# Fitting an antibody Fv to the RNA chaperone Hfq

The surface this antibody covered on Hfq, a bacterial RNA chaperone, was a stretch of β-strands and adjoining loops, where charged side chains lay among exposed backbone groups and small hydrophobic patches. All structures and binding effects described here were computed rather than measured, and they may be mistaken.

Hfq target: MVKTKINIQDQYLNNVRREKAQVSVRLVSGVDLEGSLKAFDNFCVVLKSGDTYHLLYKHAIESVRPFTPLKKFEAIYENF

Starting Fv: VH: EVQLVQSGGGLVKPGGSLRLSCAASGITFSNSYMSWVRQAPGKGLEWVSVINSLGSTYYADSVKGRFTISRDNSKNTLYLQMNSLRAEDTAVYYCARRRSPHTPYELEPYWGQGTLVTVSS VL: DIQMTQSPSSLSASVGDRVTITCRASQSIKGIFNWYQQKPGKAPKLLIYATKKLQSGVPSRFSGSGSETEFTLTISSLHPDDFATYYCQQYDASFRWTFGQGTKVEIK

The two are predicted to dock like this:
């Protein structure tokens, strides 16, 4: 049986959106932006930071950290 | 060692203006979220304003339109310009650097020593 | 806008007593929830961060718990040094900091 390829990026970002989790996004420039994930595709993330919607290109993102642990994502990892 | 040193307080008449300063050392100032918090005499803590690392600003409703937070990264200094001051703005004003989710090893948000602002006829 | 209400507003207790302070939020907290201690004439000092994590240098008699709308700070055995005012605080990605109104703890 062929294993389904896990797309960790998609799983993580989907869980952030589904849980309406607030996140800190660290850009490769060293800037931290805090906000709510509103949308994403293969190339971009839309982050609402305060009253401003930022279109962030994924190649400029170093990491994404939620303010509190993601419930579903951590439970998924614990079963691996 | 992180230090936040405040200046610029004092006595001012209603309708007047003051600018508070908060000089930072021992942190990466340009990447910090910086806030102002005030405490009226005998009262609790009230958040006033924040400025993020990109210079975006946010304000409590009680000060919106009258106060302006700003930063000068070349001087590692945070400012609060207070205009149209009212008696209810009388408080000790603290600057503070708040904890970031990307910095889990920082032990404590750092607070300035406080600057008294008195608005009185 | 999130409002946070602490109870009690003040209390008197004896050395060795167990003290519990409650903070209730008007909405479920999605950001970071903290507890501060403040003594007269001093800036606030962080005790508990992220609901239950003890700040370095804070005695283990302090503990935090809670989730969603209800959070507690517990002092398992009150010391004379714990005479202070305590504030709950949260912040989130809307950048607003919210403080409770404070709880003054007085030693009998």
């Amino acid at each position: 049986m062929v294993k389904t390829k896990i797309n960790i990026q998609d799983q993580y970002l989907n869980n952030v959106r589904r849980e309406k989790a607030q996140v800190s996004v660290r850009l490769v420039s060293g800037v931290d932006l805090e906000g709510s994930l509103k949308a994403f595709d293969n190339f971009c993330v839309v982050l609402k930071s305060g009253d401003t919607y930022h279109l962030l290109y994924k190649h400029a993102i170093e990491s994404v950290r939620p303010f509190t642990p993601l419930k579903k994502f951590e439970a998924i990892y614990e079963n691996f | 060692e992180v230090q936040l040193v405040q200046s610029g307080g004092g006595l001012v008449k209603p309708g007047g203006s003051l600018r508070l300063s908060c000089a930072a050392s021992g942190i990466t100032f340009s990447n910090s979220y910086m806030s102002w918090v005030r405490q009226a005499p005998g009262k609790g803590l009230e958040w006033v304003s924040v400025i993020n690392s990109l210079g975006s600003t946010y304000y409590a409703d009680s000060v919106k339109g009258r106060f302006t937070i700003s930063r000068d990264n070349s001087k590692n200094t945070l400012y609060l310009q207070m205009n149209s001051l009212r008696a209810e703005d009388t408080a000790v004003y603290y600057c503070a650097r708040r904890r970031s989710p990307h910095t889990p090893y920082e032990l404590e948000p750092y607070w300035g020593q406080g600057t008294l602002v008195t608005v009185s006829s | 806008d999130i409002q946070m209400t602490q109870s009690p507003s003040s209390l008197s207790a004896s050395v060795g007593d167990r003290v519990t302070i409650t903070c209730r939020a008007s909405q479920s907290i999605k950001g970071i929830f903290n507890w501060y201690q403040q003594k007269p004439g001093k800036a606030p000092k962080l005790l508990i961060y992220a609901t239950k994590k003890l700040q370095s240098g804070v005695p283990s008699r302090f503990s935090g718990s809670g989730s969603e709308t209800e959070f507690t700070l517990t002092i398992s055995s009150l010391h004379p040094d714990d005479f202070a005012t305590y504030y709950c605080q949260q912040y989130d990605a809307s950048f607003r900091w919210t403080f409770g109104q404070g709880t003054k703890v007085e030693i009998k």

Numbering runs sequentially along each chain. Antibody residues are labelled heavy-chain or light-chain, and all others belong to Hfq.

## Heavy-chain N52G and R98W

Heavy-chain N52, in CDR-H2, had no steady contact with Hfq, while heavy-chain R98, in CDR-H3, formed a salt bridge with E34. With glycine and tryptophan in their places, the mutant was level with the starting design by the score and was not kept.

Neither new residue engaged the target consistently, though light-chain A93 gained a backbone hydrogen bond with G50. The salt bridge may have been dispensable, or its loss may have been offset.

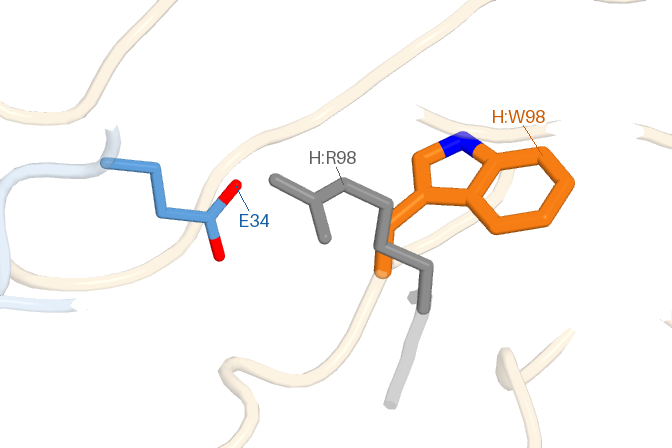
Heavy-chain R98W near Hfq E34, with the old side chain gray, the new one orange and the target blue. In every panel, a dashed line is a polar contact in that particular model; a bond that most other predictions lack is treated as absent in the text.

## Heavy-chain T103Q and light-chain I32L

Heavy-chain T103, in CDR-H3, only grazed R26, and light-chain I32, in CDR-L1, rested against F67. The score rated this mutant neither superior nor inferior.

The glutamine just reached R65, and the leucine still lay on F67, suggesting that either aliphatic shape suited the ring. Light-chain A93 again bonded to G50, while some packing on S24, E34 and R65 disappeared.

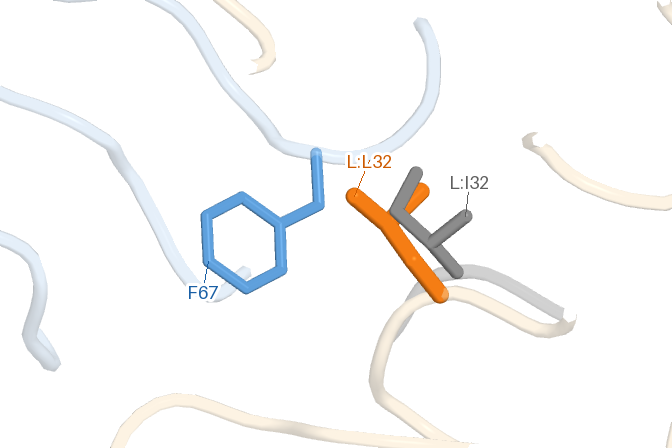
Light-chain I32L beside Hfq F67.

## Heavy-chain L54R

In CDR-H2, heavy-chain L54 covered the hydrophobic pair V31 and L33. Arginine here left the score essentially unchanged.

It kept V31, probably through its aliphatic stem, but let go of L33. Elsewhere, heavy-chain S100 gained a hydrogen bond to D32 and light-chain A93 came off E34.

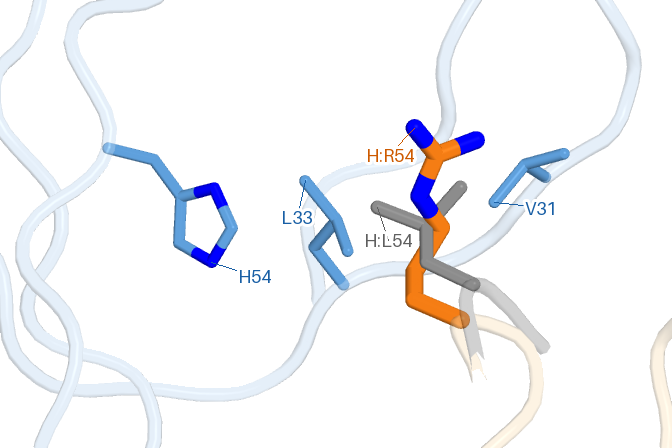
Heavy-chain L54R with Hfq V31, L33 and H54.

## Heavy-chain N31G and E106V

Heavy-chain N31, in CDR-H1, hydrogen-bonded to the backbone of G30 and D32, whereas heavy-chain E106, in CDR-H3, had no lasting contact. The pair of edits produced a tie by the score.

The glycine bonded to D32 backbone to backbone, which may explain why the amide was not missed. The valine stayed clear of Hfq, and heavy-chain H102 lost its packing on R65.

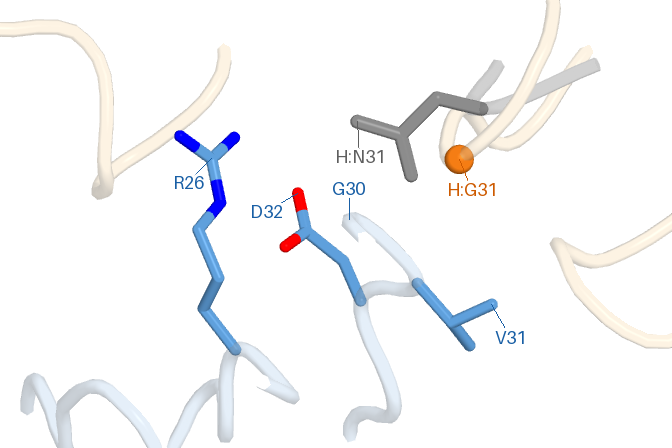
Heavy-chain N31G near Hfq R26, G30, V31 and D32.

## Light-chain K53N

Light-chain K53, in CDR-L2, had no regular partner on Hfq. By the score, the mutant was comparable to the starting design, which remained the best design so far. The asparagine found no partner either, as expected for a position outside the interface.

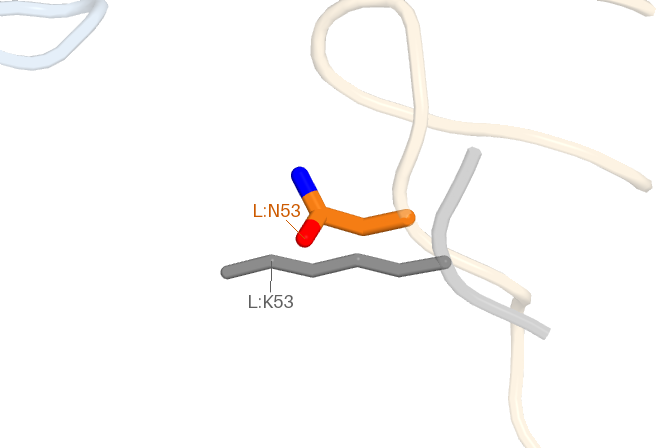
Light-chain K53N, with no Hfq residue close enough to draw.

## Heavy-chain S53N

Heavy-chain S53, in CDR-H2, hydrogen-bonded to the backbone of D32. The asparagine mutant was superior by the score and became the best design so far.

It bonded to the same backbone, and light-chain F95 lost contact with S49. The longer amide might have met the strand at a better angle, but the contacts alone did not explain the gain.

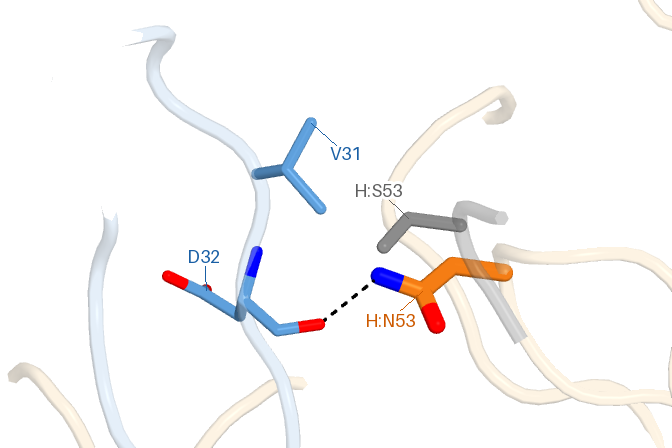
Heavy-chain S53N beside Hfq V31 and D32.

## Heavy-chain T103N and light-chain G31V

Heavy-chain T103 now brushed R65, and light-chain G31, in CDR-L1, lay lightly against Q22, F67 and T68. This combination proved inferior by the score to the S53N design.

The asparagine skimmed R26, and the valine stayed near Q22 and T68 but not F67. Packing was lost between light-chain K30 and Q22, light-chain F95 and E34, and heavy-chain H102 and R65. A side chain in place of glycine may have disturbed CDR-L1, though either edit could have been responsible.

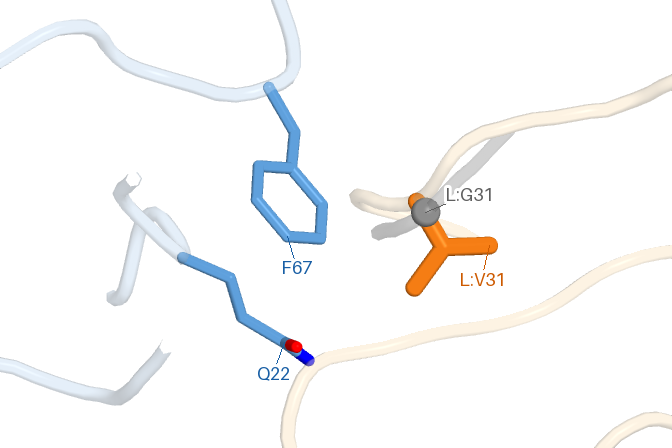
Light-chain G31V near Hfq Q22 and F67.

## Heavy-chain P104N and light-chain G31N

Heavy-chain P104, in CDR-H3, made no steady contact, and light-chain G31 sat at the margins of Q22, F67 and T68. Turning both into asparagine gave a mutant that the score judged inferior.

Heavy-chain N104 grazed R65, and heavy-chain Y33 gained a hydrogen bond to the E34 backbone. As with valine, light-chain position 31 lost touch with F67 and light-chain K30 came off Q22. That repetition pointed to the glycine, although removing the proline could also have loosened CDR-H3.

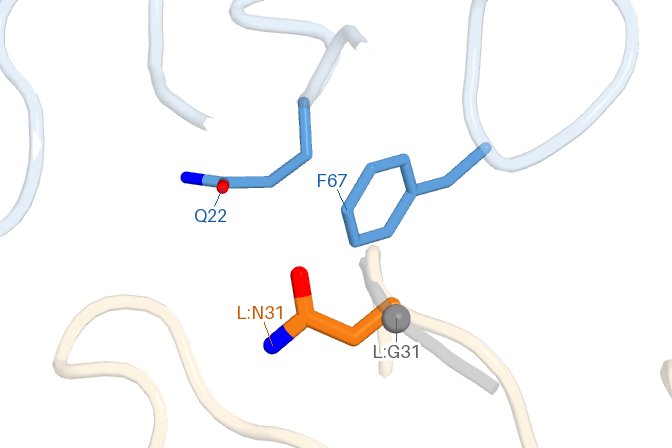
Light-chain G31N near Hfq Q22 and F67.

## Light-chain A93Y

Light-chain A93, in CDR-L3, nestled against Q22, E34 and G35, with its backbone hydrogen-bonded to Q22. Tyrosine was inferior by the score.

It kept the Q22 and G35 contacts, reached S36 and K48, and bonded backbone to backbone with G50. However, it left E34, and heavy-chain H102 slipped off R65. Despite its wider reach, the ring was probably too bulky for a site that fitted a methyl group.

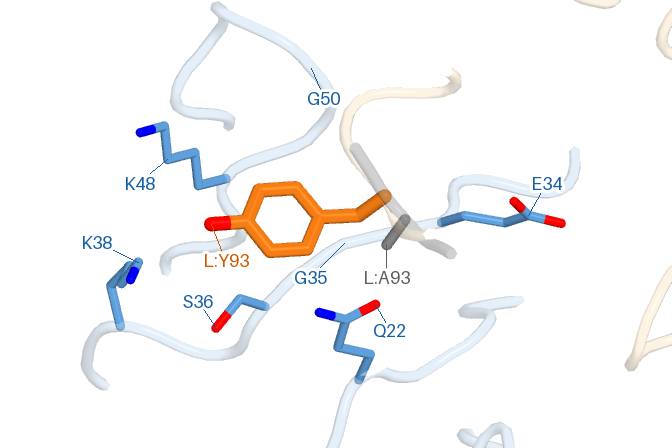
Light-chain A93Y among Hfq Q22, E34, G35, S36, K38, K48 and G50.

## Heavy-chain L54Y

In the best design so far, heavy-chain L54 leaned on L33. The score placed the tyrosine mutant in an inferior position.

The ring touched V31, L33 and Hfq's H54, so the contacts offered no obvious cause. Since arginine had been tolerated earlier, rigidity may have mattered more than size.

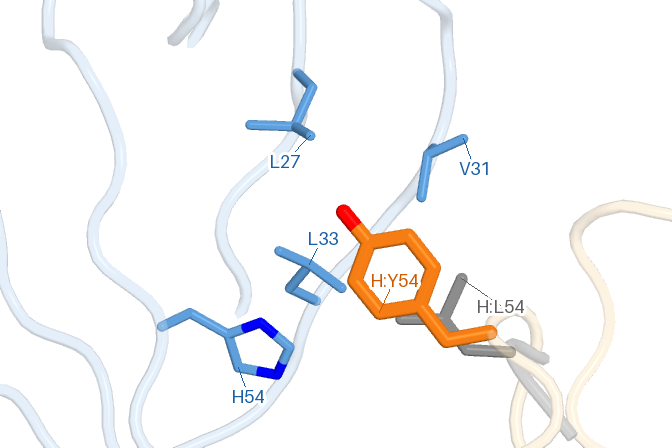
Heavy-chain L54Y with Hfq L27, V31, L33 and H54.

## Heavy-chain N31G and P101L

Heavy-chain N31 by now only brushed R26, G30 and D32. Heavy-chain P101, in CDR-H3, lay against S24, E34 and F67, with a backbone hydrogen bond to R65. Superior by the score, this mutant became the best design so far.

The glycine made no steady contact. The leucine retained the backbone bond and spread over S24, R65 and F67, while light-chain A93 also reached F67. Leucine plausibly suited the patch formed by that ring and the arginine's stem. N31G had appeared in an earlier tie, which hinted at P101L as the cause without isolating it.

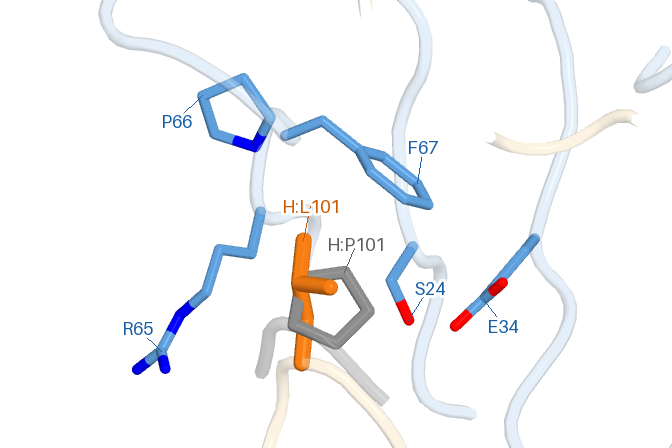
Heavy-chain P101L among Hfq S24, E34, R65, P66 and F67.

## Heavy-chain N53L and light-chain G31D

Heavy-chain N53 hydrogen-bonded to the D32 backbone, and light-chain G31 remained loosely against Q22, F67 and T68. By the score, the mutant was far inferior.

The complex could not be modelled with confidence, so no new contacts could be assigned. Leucine's side chain cannot hydrogen-bond, and aspartate put bulk and charge where there had been none. Either change could have done the damage.

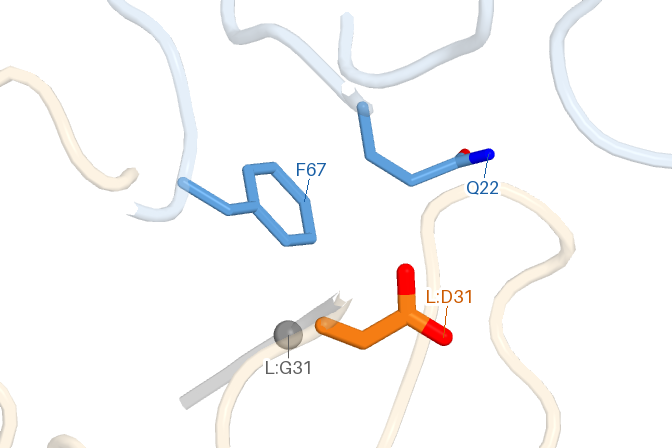
Light-chain G31D near Hfq Q22 and F67.

## Light-chain A93L and F95D

Both edits fell in CDR-L3. Light-chain A93 bonded to Q22 and fitted against Q22, E34, G35 and F67, while light-chain F95 covered E34 and G50. The result was markedly inferior by the score.

Again, no reliable binding arrangement emerged. Leucine may have crowded the alanine's site, and aspartate would have traded an aromatic surface for a negative charge beside acidic E34.

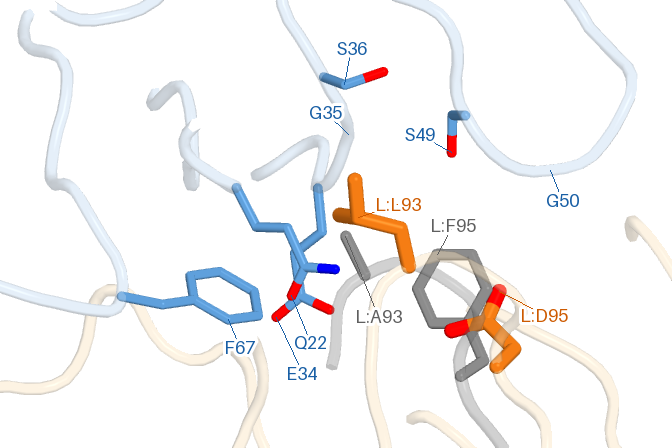
Light-chain A93L and F95D with Hfq Q22, E34, G35, S36, S49, G50 and F67.

## Heavy-chain S100G and T103Y

In CDR-H3, heavy-chain S100 touched and hydrogen-bonded to D32, and heavy-chain T103 skimmed R26. The score found this mutant superior, making it the best design so far.

The glycine gave up D32 and only grazed E34, but the tyrosine hydrogen-bonded to R26. Farther away, heavy-chain Y58 settled on D51, light-chain R96 formed a salt bridge with D51, and light-chain A93 bonded to the G50 backbone. Tyrosine evidently had a reach that glutamine and asparagine had not matched here, and glycine may have let the loop reseat, but their contributions could not be separated.

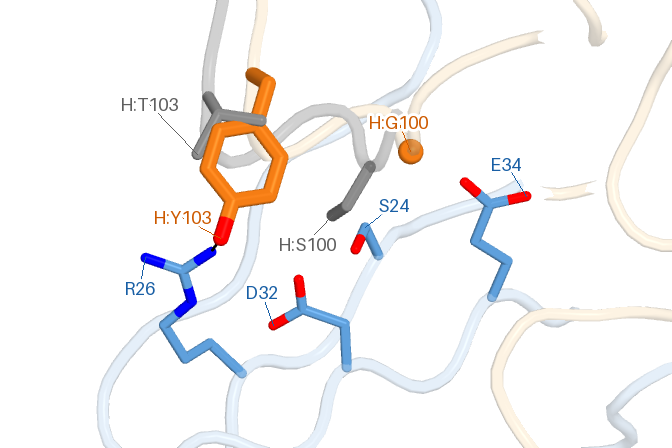
Heavy-chain S100G and T103Y with Hfq S24, R26, D32 and E34.

## Heavy-chain R98K and light-chain A93N

Heavy-chain R98 held its salt bridge with E34. Light-chain A93 contacted Q22, E34, G35 and F67, with backbone bonds to Q22 and G50. This mutant came out far inferior by the score.

The lysine preserved the salt bridge. The asparagine added hydrogen bonds to S36 and the G35 backbone but no longer packed on E34 or F67. Heavy-chain L101 came off S24 and R65, and light-chain K30 lost a bond to the E19 backbone. Given the tyrosine result, enlarging the alanine was the likelier cause, though that remained unproven.

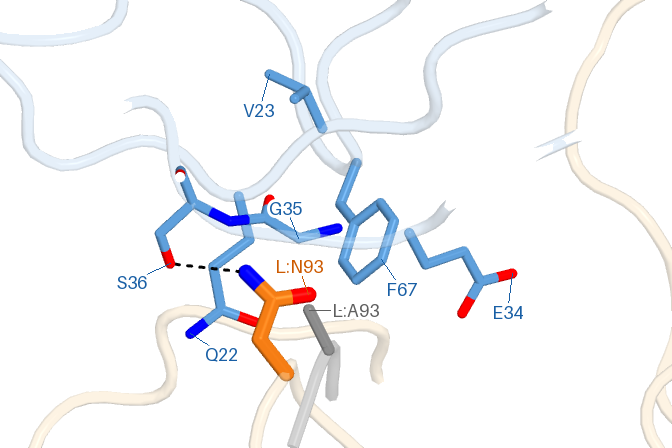
Light-chain A93N among Hfq Q22, V23, E34, G35, S36 and F67.

## The final design

The best design overall carried heavy-chain N31G, S53N, S100G, P101L and T103Y, with the light chain unchanged. It was far superior to the start by the score, and its predicted interface was moderately confident.

Final Fv: VH: EVQLVQSGGGLVKPGGSLRLSCAASGITFSGSYMSWVRQAPGKGLEWVSVINNLGSTYYADSVKGRFTISRDNSKNTLYLQMNSLRAEDTAVYYCARRRGLHYPYELEPYWGQGTLVTVSS VL: DIQMTQSPSSLSASVGDRVTITCRASQSIKGIFNWYQQKPGKAPKLLIYATKKLQSGVPSRFSGSGSETEFTLTISSLHPDDFATYYCQQYDASFRWTFGQGTKVEIK

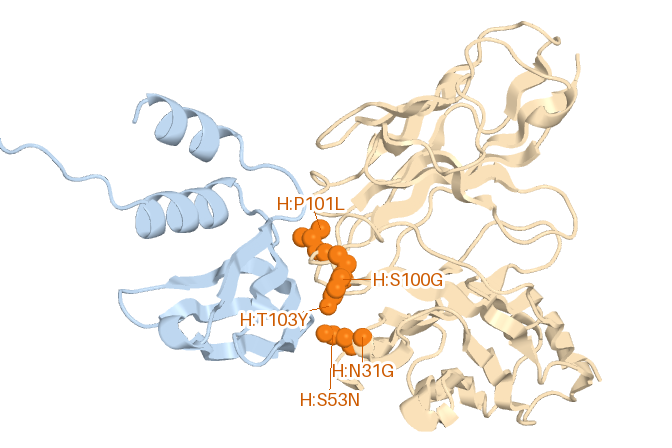
The final complex, with Hfq pale blue, the antibody pale orange and the side chains that differ from the start as orange spheres.

## What Hfq wants from a binder

The predictions favor a CDR-H3 lying across the strands, with heavy-chain L101 on S24, R65, P66 and F67, and heavy-chain Y103 reaching R26 from a loop with glycine at position 100. Heavy-chain H102, which was never varied, hydrogen-bonded to S24 and S63 at the center.

In CDR-H2, they favor asparagine at heavy-chain 53 for the D32 backbone and a nonaromatic side chain at heavy-chain 54 over V31. F67 accepted either isoleucine or leucine at light-chain 32. Complementary charges completed the modelled interface: heavy-chain R98 with E34, light-chain R96 with D51, and light-chain E68 with K71. Only the first pair was tested, and it appeared replaceable.

The predictions also favor keeping light-chain A93 and G31 small, although only the alanine was tested alone. They argue against tyrosine at heavy-chain 54 and, more tentatively, against leucine at heavy-chain 53 or an acid in place of light-chain F95. On this surface, a snug fit appeared to matter more than touching additional residues.